# Side-chain replacements in an antibody Fv designed against NusB

The target is the transcription antitermination protein NusB from a Rhodospirillaceae bacterium.

Target sequence: MTQQNEKATGGSFAAKRLTRLVAVQALYQASYDEEDLGTILKRCLSESDAILNDEESGGERIGEKPDAQLLSQITQGVTQHRAALEEILAGALSEKFSAGRMEILLKTILLAGVFELHHHAEIPAGVIISDYVDVTHAFFNTKEPGLVNAVLDRLAKALRS

Starting Fv: VH: EVQLVESGGGLVKPGGSLKLSCAASGFGSFLVAISWVRQTPEKRLEWVATIMLLLGNIYYPDSVKGRFTISRDNAKNSLYLQMSSLRSEDTAMYYCARLLYFGGGSYLFQYWGQGTSVTVSS VL: EIVLTQSPALMAASPGEKVTITCSVSLSDSRLAVFWYQQKSETSPKPWIYGTSNLASGVPVRFSGSGSGTSYSLTISSMEAEDAATYYCQQGTPDSWTFGGGTKLEIK

Folding the sequences together gives this model.
Amino acid sequence: MTQQNEKATGGSFAAKRLTRLVAVQALYQASYDEEDLGTILKRCLSESDAILNDEESGGERIGEKPDAQLLSQITQGVTQHRAALEEILAGALSEKFSAGRMEILLKTILLAGVFELHHHAEIPAGVIISDYVDVTHAFFNTKEPGLVNAVLDRLAKALRS
Amino acid sequence: EVQLVESGGGLVKPGGSLKLSCAASGFGSFLVAISWVRQTPEKRLEWVATIMLLLGNIYYPDSVKGRFTISRDNAKNSLYLQMSSLRSEDTAMYYCARLLYFGGGSYLFQYWGQGTSVTVSS
Amino acid sequence: EIVLTQSPALMAASPGEKVTITCSVSLSDSRLAVFWYQQKSETSPKPWIYGTSNLASGVPVRFSGSGSGTSYSLTISSMEAEDAATYYCQQGTPDSWTFGGGTKLEIK
Repeated sequence: MTQQNEKATGGSFAAKRLTRLVAVQALYQASYDEEDLGTILKRCLSESDAILNDEESGGERIGEKPDAQLLSQITQGVTQHRAALEEILAGALSEKFSAGRMEILLKTILLAGVFELHHHAEIPAGVIISDYVDVTHAFFNTKEPGLVNAVLDRLAKALRS
Repeated sequence: EVQLVESGGGLVKPGGSLKLSCAASGFGSFLVAISWVRQTPEKRLEWVATIMLLLGNIYYPDSVKGRFTISRDNAKNSLYLQMSSLRSEDTAMYYCARLLYFGGGSYLFQYWGQGTSVTVSS
Repeated sequence: EIVLTQSPALMAASPGEKVTITCSVSLSDSRLAVFWYQQKSETSPKPWIYGTSNLASGVPVRFSGSGSGTSYSLTISSMEAEDAATYYCQQGTPDSWTFGGGTKLEIK
């Protein structure tokens, strides 16, 4: 019953949401590691595949494999355009982020979201915003998902008008 | 393959302390949280601690907050639960569980160890 | 604070009977799914139904999960002896994981 339909539901949407979650984690880790981004990405992909795909269970996987091209686009793009992205983000925020790990992760989520809203015009803004709100829910459970939604929605209106 | 092995349980008097260990053979740091969950003699399952491996942020329910402390030793791939000011209601089988993110803020308690028994009795 | 209430706490069923176990959630959150675990004597709990309605690997197709809002259920269409176990529902977020009180299911 459950196994026959997973190929129809294993579409690009689930894979892209997972990819964004992995991208944010890699960018965050690169902020604190001396390892190069390529090494971090390779480890992230290996760990994500091993954790999310429990083939010994013989059932439907909870997550899809990350899209390696999209992962590279986001991580390299955020790194390459960081100064410009930070200026765009600062214009949408009333307060400066602190140096705390949770605040840095939240900033990383926002930078990745702003990057995609600005540089991935072919992807609907609602899809990008929804996916980064979900990424935020993986780590935060109070006000932060609402903040991410509000900031990215405001910036989407400015960047895609 | 994920393996979780708990140890450190035993008999302890009320007010005493005990340190539980959870050894894992490859946690990773992405999309993963580790929790301690206990099962009382009445067979109730109670969450007692979680660490989010990427951030290191830690959560406790009010029932143990201030008395239990979770910590990690990255070199040994181990997590610890330091329990202090133990009470008779802390008597339980203590499990270490690896959580997997499902989406929307939800997590599955995907893998559970065999448990380690803690008895708090005079 | 979310409270999960399972009903019944204890039940027995004959082979072939339909079994329904319920889990009531005190506060609805449409983002959150309910998860079910099976535990047999002297073993650890194991995933049984994830994300409200998805069967974990190896779970017989006679099991199903459903629900939304404040009401969730685990159903066995035709009881078998191997289904005798304790079943727990679970919901929550990283700062407030909650399990139901459990339903012990016995074979008659």

Numbering runs sequentially along each chain and follows no antibody scheme. Binder residues are marked VH or VL, and all others belong to NusB. Every structure and change in binding here is computed, not measured.

The site is largely helical. In the starting model, VH CDR-H1 and CDR-H2 lay hydrophobic side chains against L21, Q25, Y28, C44, I51 and F139. CDR-H3 hydrogen-bonds to D134 and A138, while VL reaches H137 and the loop residue N141.

Each design modifies the best one so far, called the baseline, and is compared with it.

## VH F30I + VL P94V

How would you characterise the binding outcome of VH F30I + VL P94V?

Result: Predicted binding improves.

In CDR-H1, VH F30 lies against Q25, C44 and E47. Isoleucine keeps these neighbours, adds V22 and forms a backbone hydrogen bond to E47. In CDR-L3, VL P94 has no lasting contact, whereas valine meets F139, F140 and N141 and hydrogen-bonds to N141 through its backbone.

Branched aliphatic side chains plausibly suit both nonpolar patches, and removing proline frees a backbone NH. Neither replacement is tested alone, so they share the credit. Both enter the baseline.

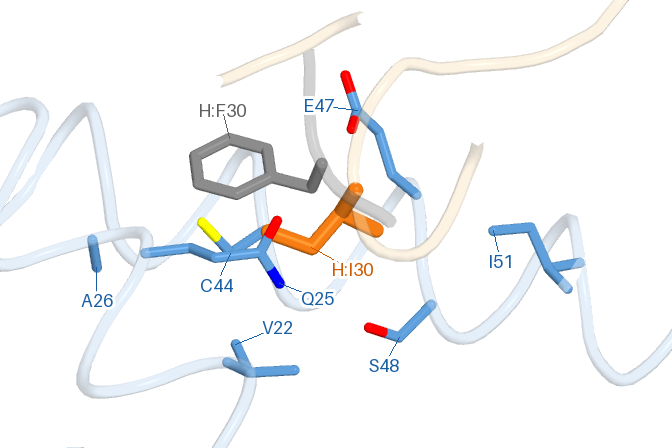
VH F30I near V22, Q25, C44, E47 and I51, with the old side chain gray, the new one orange and target residues blue. Each close-up shows one of several predicted models, with close polar atoms joined by dashes; a bond that most other predictions lack is treated as absent in the text.

## VH Y101V + VL Y50G

Would VH Y101V + VL Y50G be considered an affinity-maturing change?

Result: No, it erodes predicted affinity.

VH Y101, in CDR-H3, touches F13, L21 and A138 and hydrogen-bonds to the side chain and backbone of D134. Valine, short and without a hydroxyl, keeps only A138. The framework residue VL Y50 rests against E60, a contact that glycine loses.

The pose shifts, and VH I30 gives up its bond to E47. Losing the D134 bonds is a likely cost, though the replacements cannot be judged separately. The baseline stands.

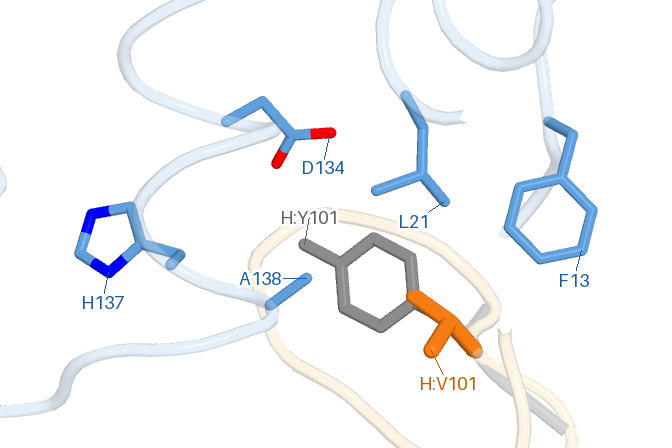
VH Y101V with target residues F13, L21, D134, H137 and A138.

## VH Q110H

In which direction does VH Q110H push binding?

Result: Nowhere; predicted binding stays about level.

VH Q110, in CDR-H3, hydrogen-bonds to the backbone of E60. Histidine keeps that bond and also leans against E60, while contacts elsewhere come and go. Both side chains can donate a hydrogen bond, which may make them interchangeable here. Glutamine stays.

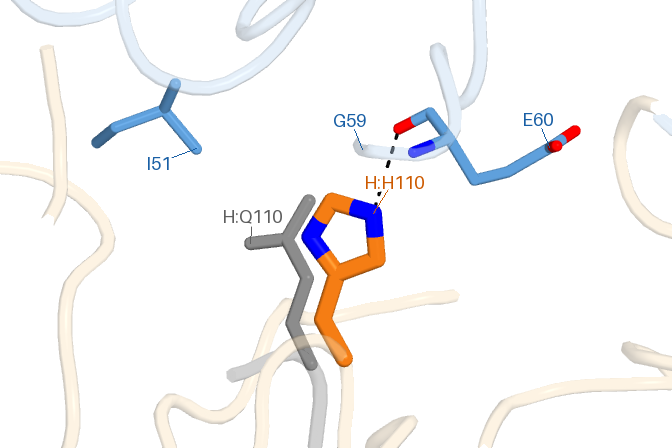
VH Q110H beside target residues I51, G59 and E60.

## VH G103N + VL Y50Q

What is the binding verdict on VH G103N + VL Y50Q?

Result: Strongly unfavourable, with much weaker binding predicted.

VH G103, in CDR-H3, only grazes F13 and D134, and asparagine likewise just brushes R17 and D134. At VL position 50, tyrosine's contact with E60 gives way to glutamine's with I62. The pose moves, separating VH V32 from I51 and VH L31 from L18.

Glycine may permit a loop shape that asparagine disturbs, or the lost aromatic ring may matter. This design cannot distinguish the two, and neither replacement is kept.

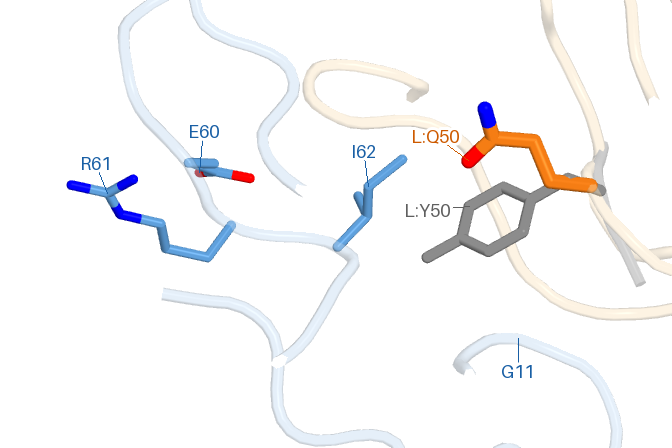
VL Y50Q with target residues G11, E60, R61 and I62.

## VL W97Y

How does VL W97Y rate as a modification to binding?

Result: Beneficial, most likely, according to the prediction.

Neither tryptophan nor tyrosine at this CDR-L3 position holds a contact with NusB. Elsewhere, VH M52 gains F139, VH L54 gains Y28 and VH L31 gains S48. Losses include the contact of VH L100 with I51 and the hydrogen bond from VH S29 to E47.

This part of CDR-L3 usually abuts VH, so a smaller ring may let neighbouring loops settle differently. VL W97Y joins the baseline.

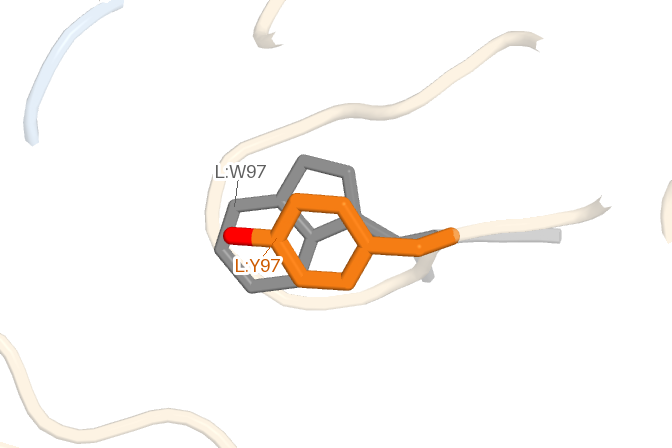
VL W97Y, with no target residue close enough to be drawn.

## VL A33R

Is VL A33R favourable or unfavourable for binding?

Result: Unfavourable in the model.

Neither alanine nor arginine at this CDR-L1 position engages the target consistently, so the contacts do not explain the decline. A long, charged side chain may be hard to accommodate there. Alanine is retained.

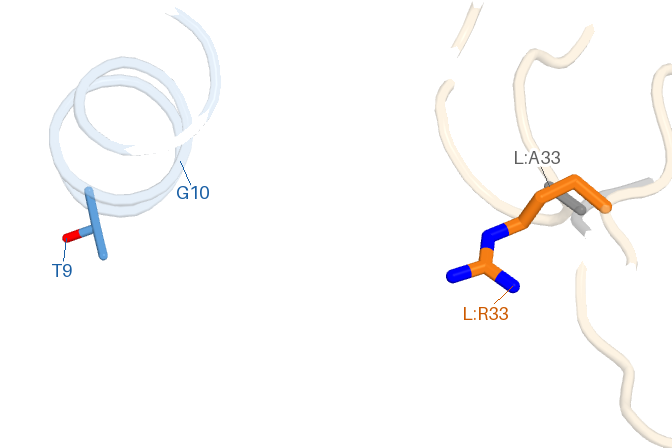
VL A33R near target residues T9 and G10.

## VH A33L

How would you characterise the binding outcome of VH A33L?

Result: Computed binding improves.

This CDR-H1 position has no stable target contact before or after, but the pose shifts. VH S29 gains a backbone hydrogen bond to Q25 and recovers its side-chain bond to E47. VH I30 gains V22 and loses Q25, while VH L31 leaves S48 and VH L55 leaves F139.

Leucine may fill space beneath the loop and change how it meets the helices. VH A33L is carried forward.

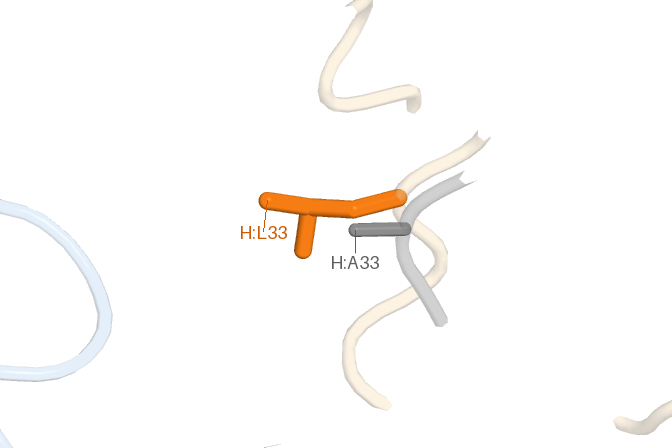
VH A33L, with no target residue near enough to be shown.

## VL T52I

Would VL T52I count as affinity-maturing?

Result: No, predicted affinity stays essentially flat.

Neither threonine nor isoleucine at this CDR-L2 position maintains contact with NusB, although the pose changes. The added hydrophobic surface apparently finds no partner. The baseline keeps threonine.

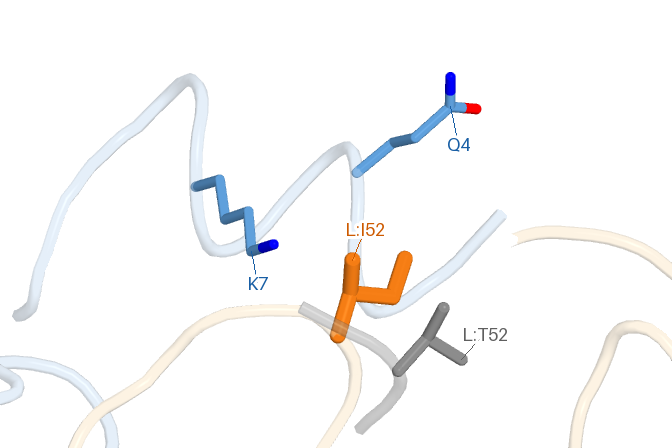
VL T52I near target residues Q4 and K7.

## VH S29N

In which direction does VH S29N push binding?

Result: Neither way; it stays roughly put in the model.

VH S29, in CDR-H1, hydrogen-bonds to Q25 and E47 through its backbone and to E47 through its hydroxyl. Asparagine preserves only the backbone bonds, which suggests that the hydroxyl contributes little. Serine remains in the baseline.

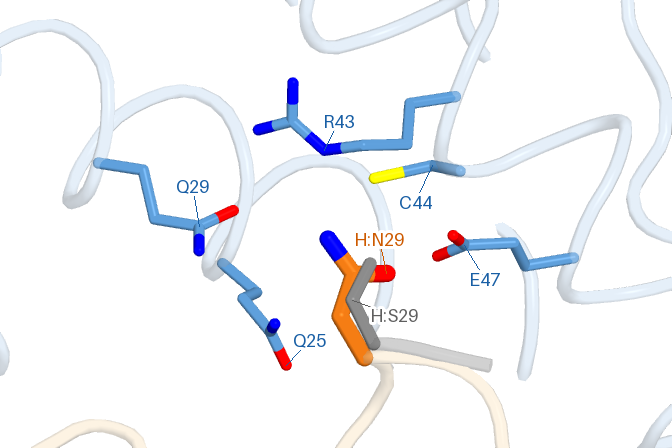
VH S29N among target residues Q25, Q29, R43, C44 and E47.

## VL G51Y

What is the binding verdict on VL G51Y?

Result: Unfavourable, with weaker binding expected.

This CDR-L2 position makes no lasting target contact as glycine or tyrosine. Elsewhere, VH L54 loses F139 and VH I30 picks up S48. A bulky ring may crowd nearby loops or restrict the backbone, though the contacts give no direct explanation. Glycine stays.

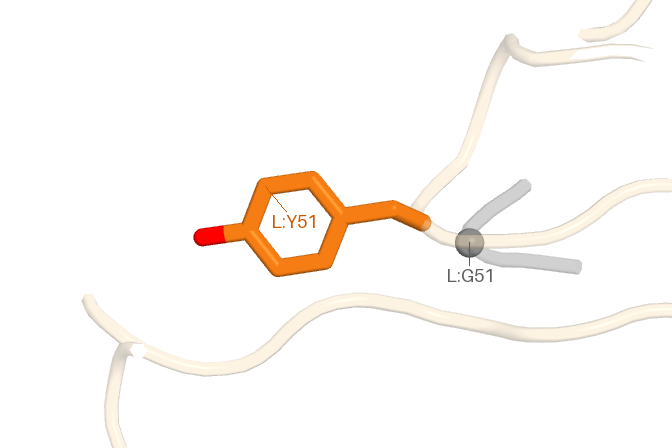
VL G51Y, with no target residue within drawing range.

## VH L54F + VL R31Y

How does VH L54F + VL R31Y rate as a modification to binding?

Result: Most likely harmful, by the prediction.

VH L54, in CDR-H2, nestles among Q25, Y28, Q29 and F139, but phenylalanine retains only Q25 and Y28. VL R31, in CDR-L1, lies against H137 and hydrogen-bonds to it, whereas tyrosine merely skims H137 and Q3.

The pose shifts, VL V94 loses F139 and F140, and VH Y101 loses H137. Rigid rings may fit these spots less well than the original side chains, but either replacement could be responsible. The baseline is unchanged.

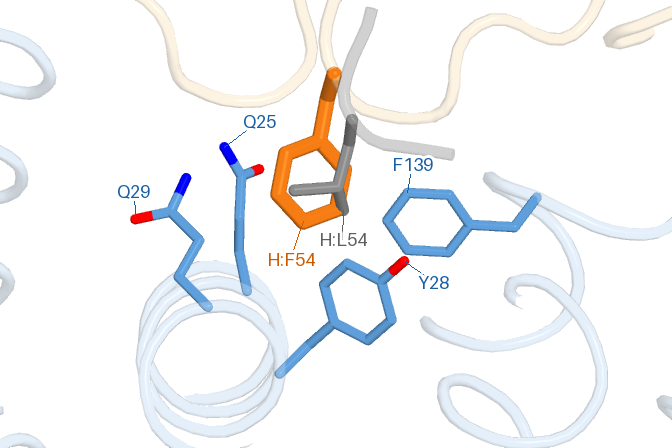
VH L54F with target residues Q25, Y28, Q29 and F139.

## VH Y101H + VL Y50H

Is VH Y101H + VL Y50H favourable or unfavourable for binding?

Result: Very unfavourable, with a large predicted loss.

In this baseline, VH Y101 hydrogen-bonds to D134 and sits against D134, H137 and A138. Histidine keeps only A138, as valine did. VL Y50 now has no persistent contact, while histidine there touches I62, and the pose shifts.

Histidine is polar and aromatic but probably too short to reach D134. However, VL Y50 changes in both designs that alter VH Y101, so the cause is not isolated. Both tyrosines stay.

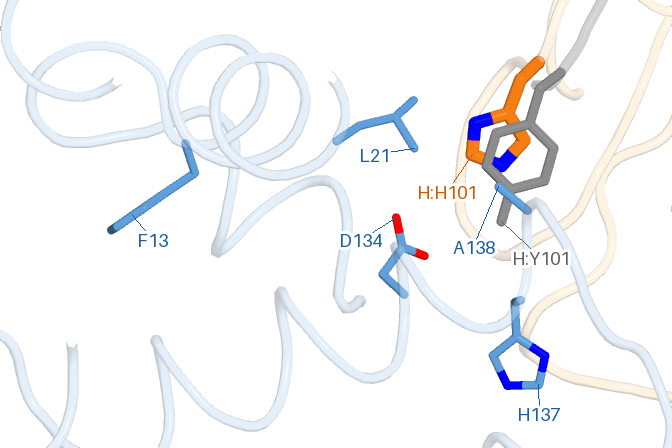
VH Y101H with target residues F13, L21, D134, H137 and A138.

## VH S29Y

How would you characterise the binding outcome of VH S29Y?

Result: Predicted binding is about unchanged.

Tyrosine keeps the backbone bonds to Q25 and E47, gives up serine's side-chain bond to E47 and adds contact with R43. Serine, asparagine and tyrosine all fare similarly, so this position seems to work mainly through its backbone. The replacement is not adopted.

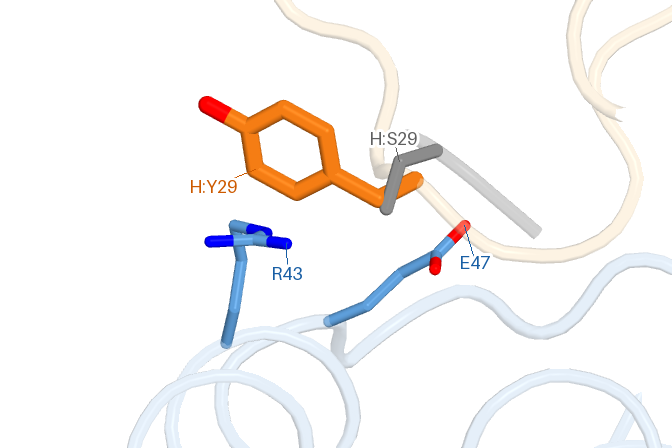
VH S29Y beside target residues R43 and E47.

## VL R31L

Would VL R31L be considered affinity-maturing?

Result: No, computed affinity stays about flat.

Leucine still rests on H137 but cannot make arginine's hydrogen bond, and VL T93 stops pressing against N141. The bond to H137 therefore looks dispensable, and losing it is unlikely by itself to explain the decline with VH L54F + VL R31Y. Arginine is retained.

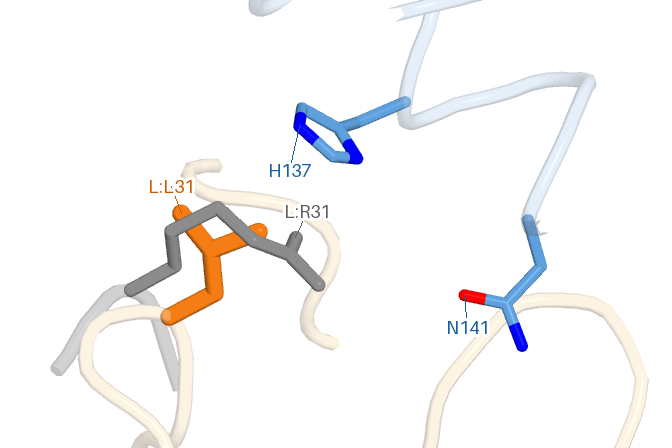
VL R31L near target residues H137 and N141.

## The best design

The overall best carries VH F30I + VH A33L + VL P94V + VL W97Y. It is predicted to bind far better than the starting Fv, with a confidently modelled interface.

Final Fv: VH: EVQLVESGGGLVKPGGSLKLSCAASGFGSILVLISWVRQTPEKRLEWVATIMLLLGNIYYPDSVKGRFTISRDNAKNSLYLQMSSLRSEDTAMYYCARLLYFGGGSYLFQYWGQGTSVTVSS VL: EIVLTQSPALMAASPGEKVTITCSVSLSDSRLAVFWYQQKSETSPKPWIYGTSNLASGVPVRFSGSGSGTSYSLTISSMEAEDAATYYCQQGTVDSYTFGGGTKLEIK

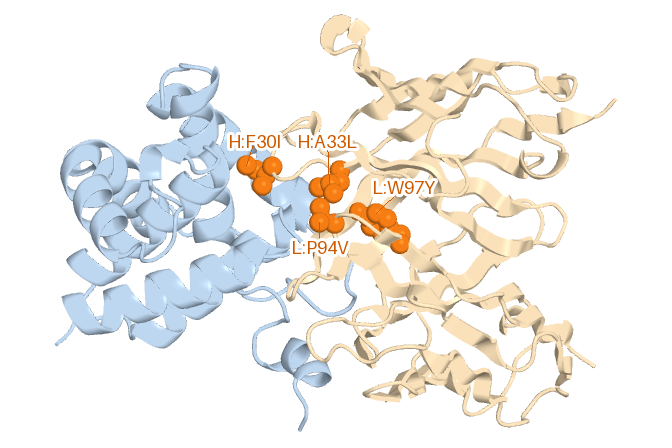
The final complex, with the target pale blue, the binder pale orange and side chains that differ from the start as orange spheres.

## What NusB wants from a binder

The predictions favour aliphatic side chains along the helices: VH I30 against V22, C44 and I51, VH L31 against L21, and VH L54 and VH L55 around Y28. F139 is a shared hydrophobic partner for VH L31, VH M52, VH L54 and VL V94.

Polar contacts complete the modelled interface. VH Y101 supplies the reach and hydroxyl to bond with D134, which the backbone of VH G104 also engages. VH Y107 bonds to the A138 backbone, and VL T93 and VL D95 to N141. Behind the contact surface, the predictions favour leucine at VH 33 and tyrosine at VL 97.

There is latitude at VH 29, VH 110 and VL 52, and leucine can stand in for VL R31. The predictions argue against arginine at VL 33, tyrosine at VL 51 and the paired aromatic replacements at VH 54 and VL 31. They also disfavour replacing VL Y50 together with VH Y101 or VH G103, the combinations behind the largest computed losses.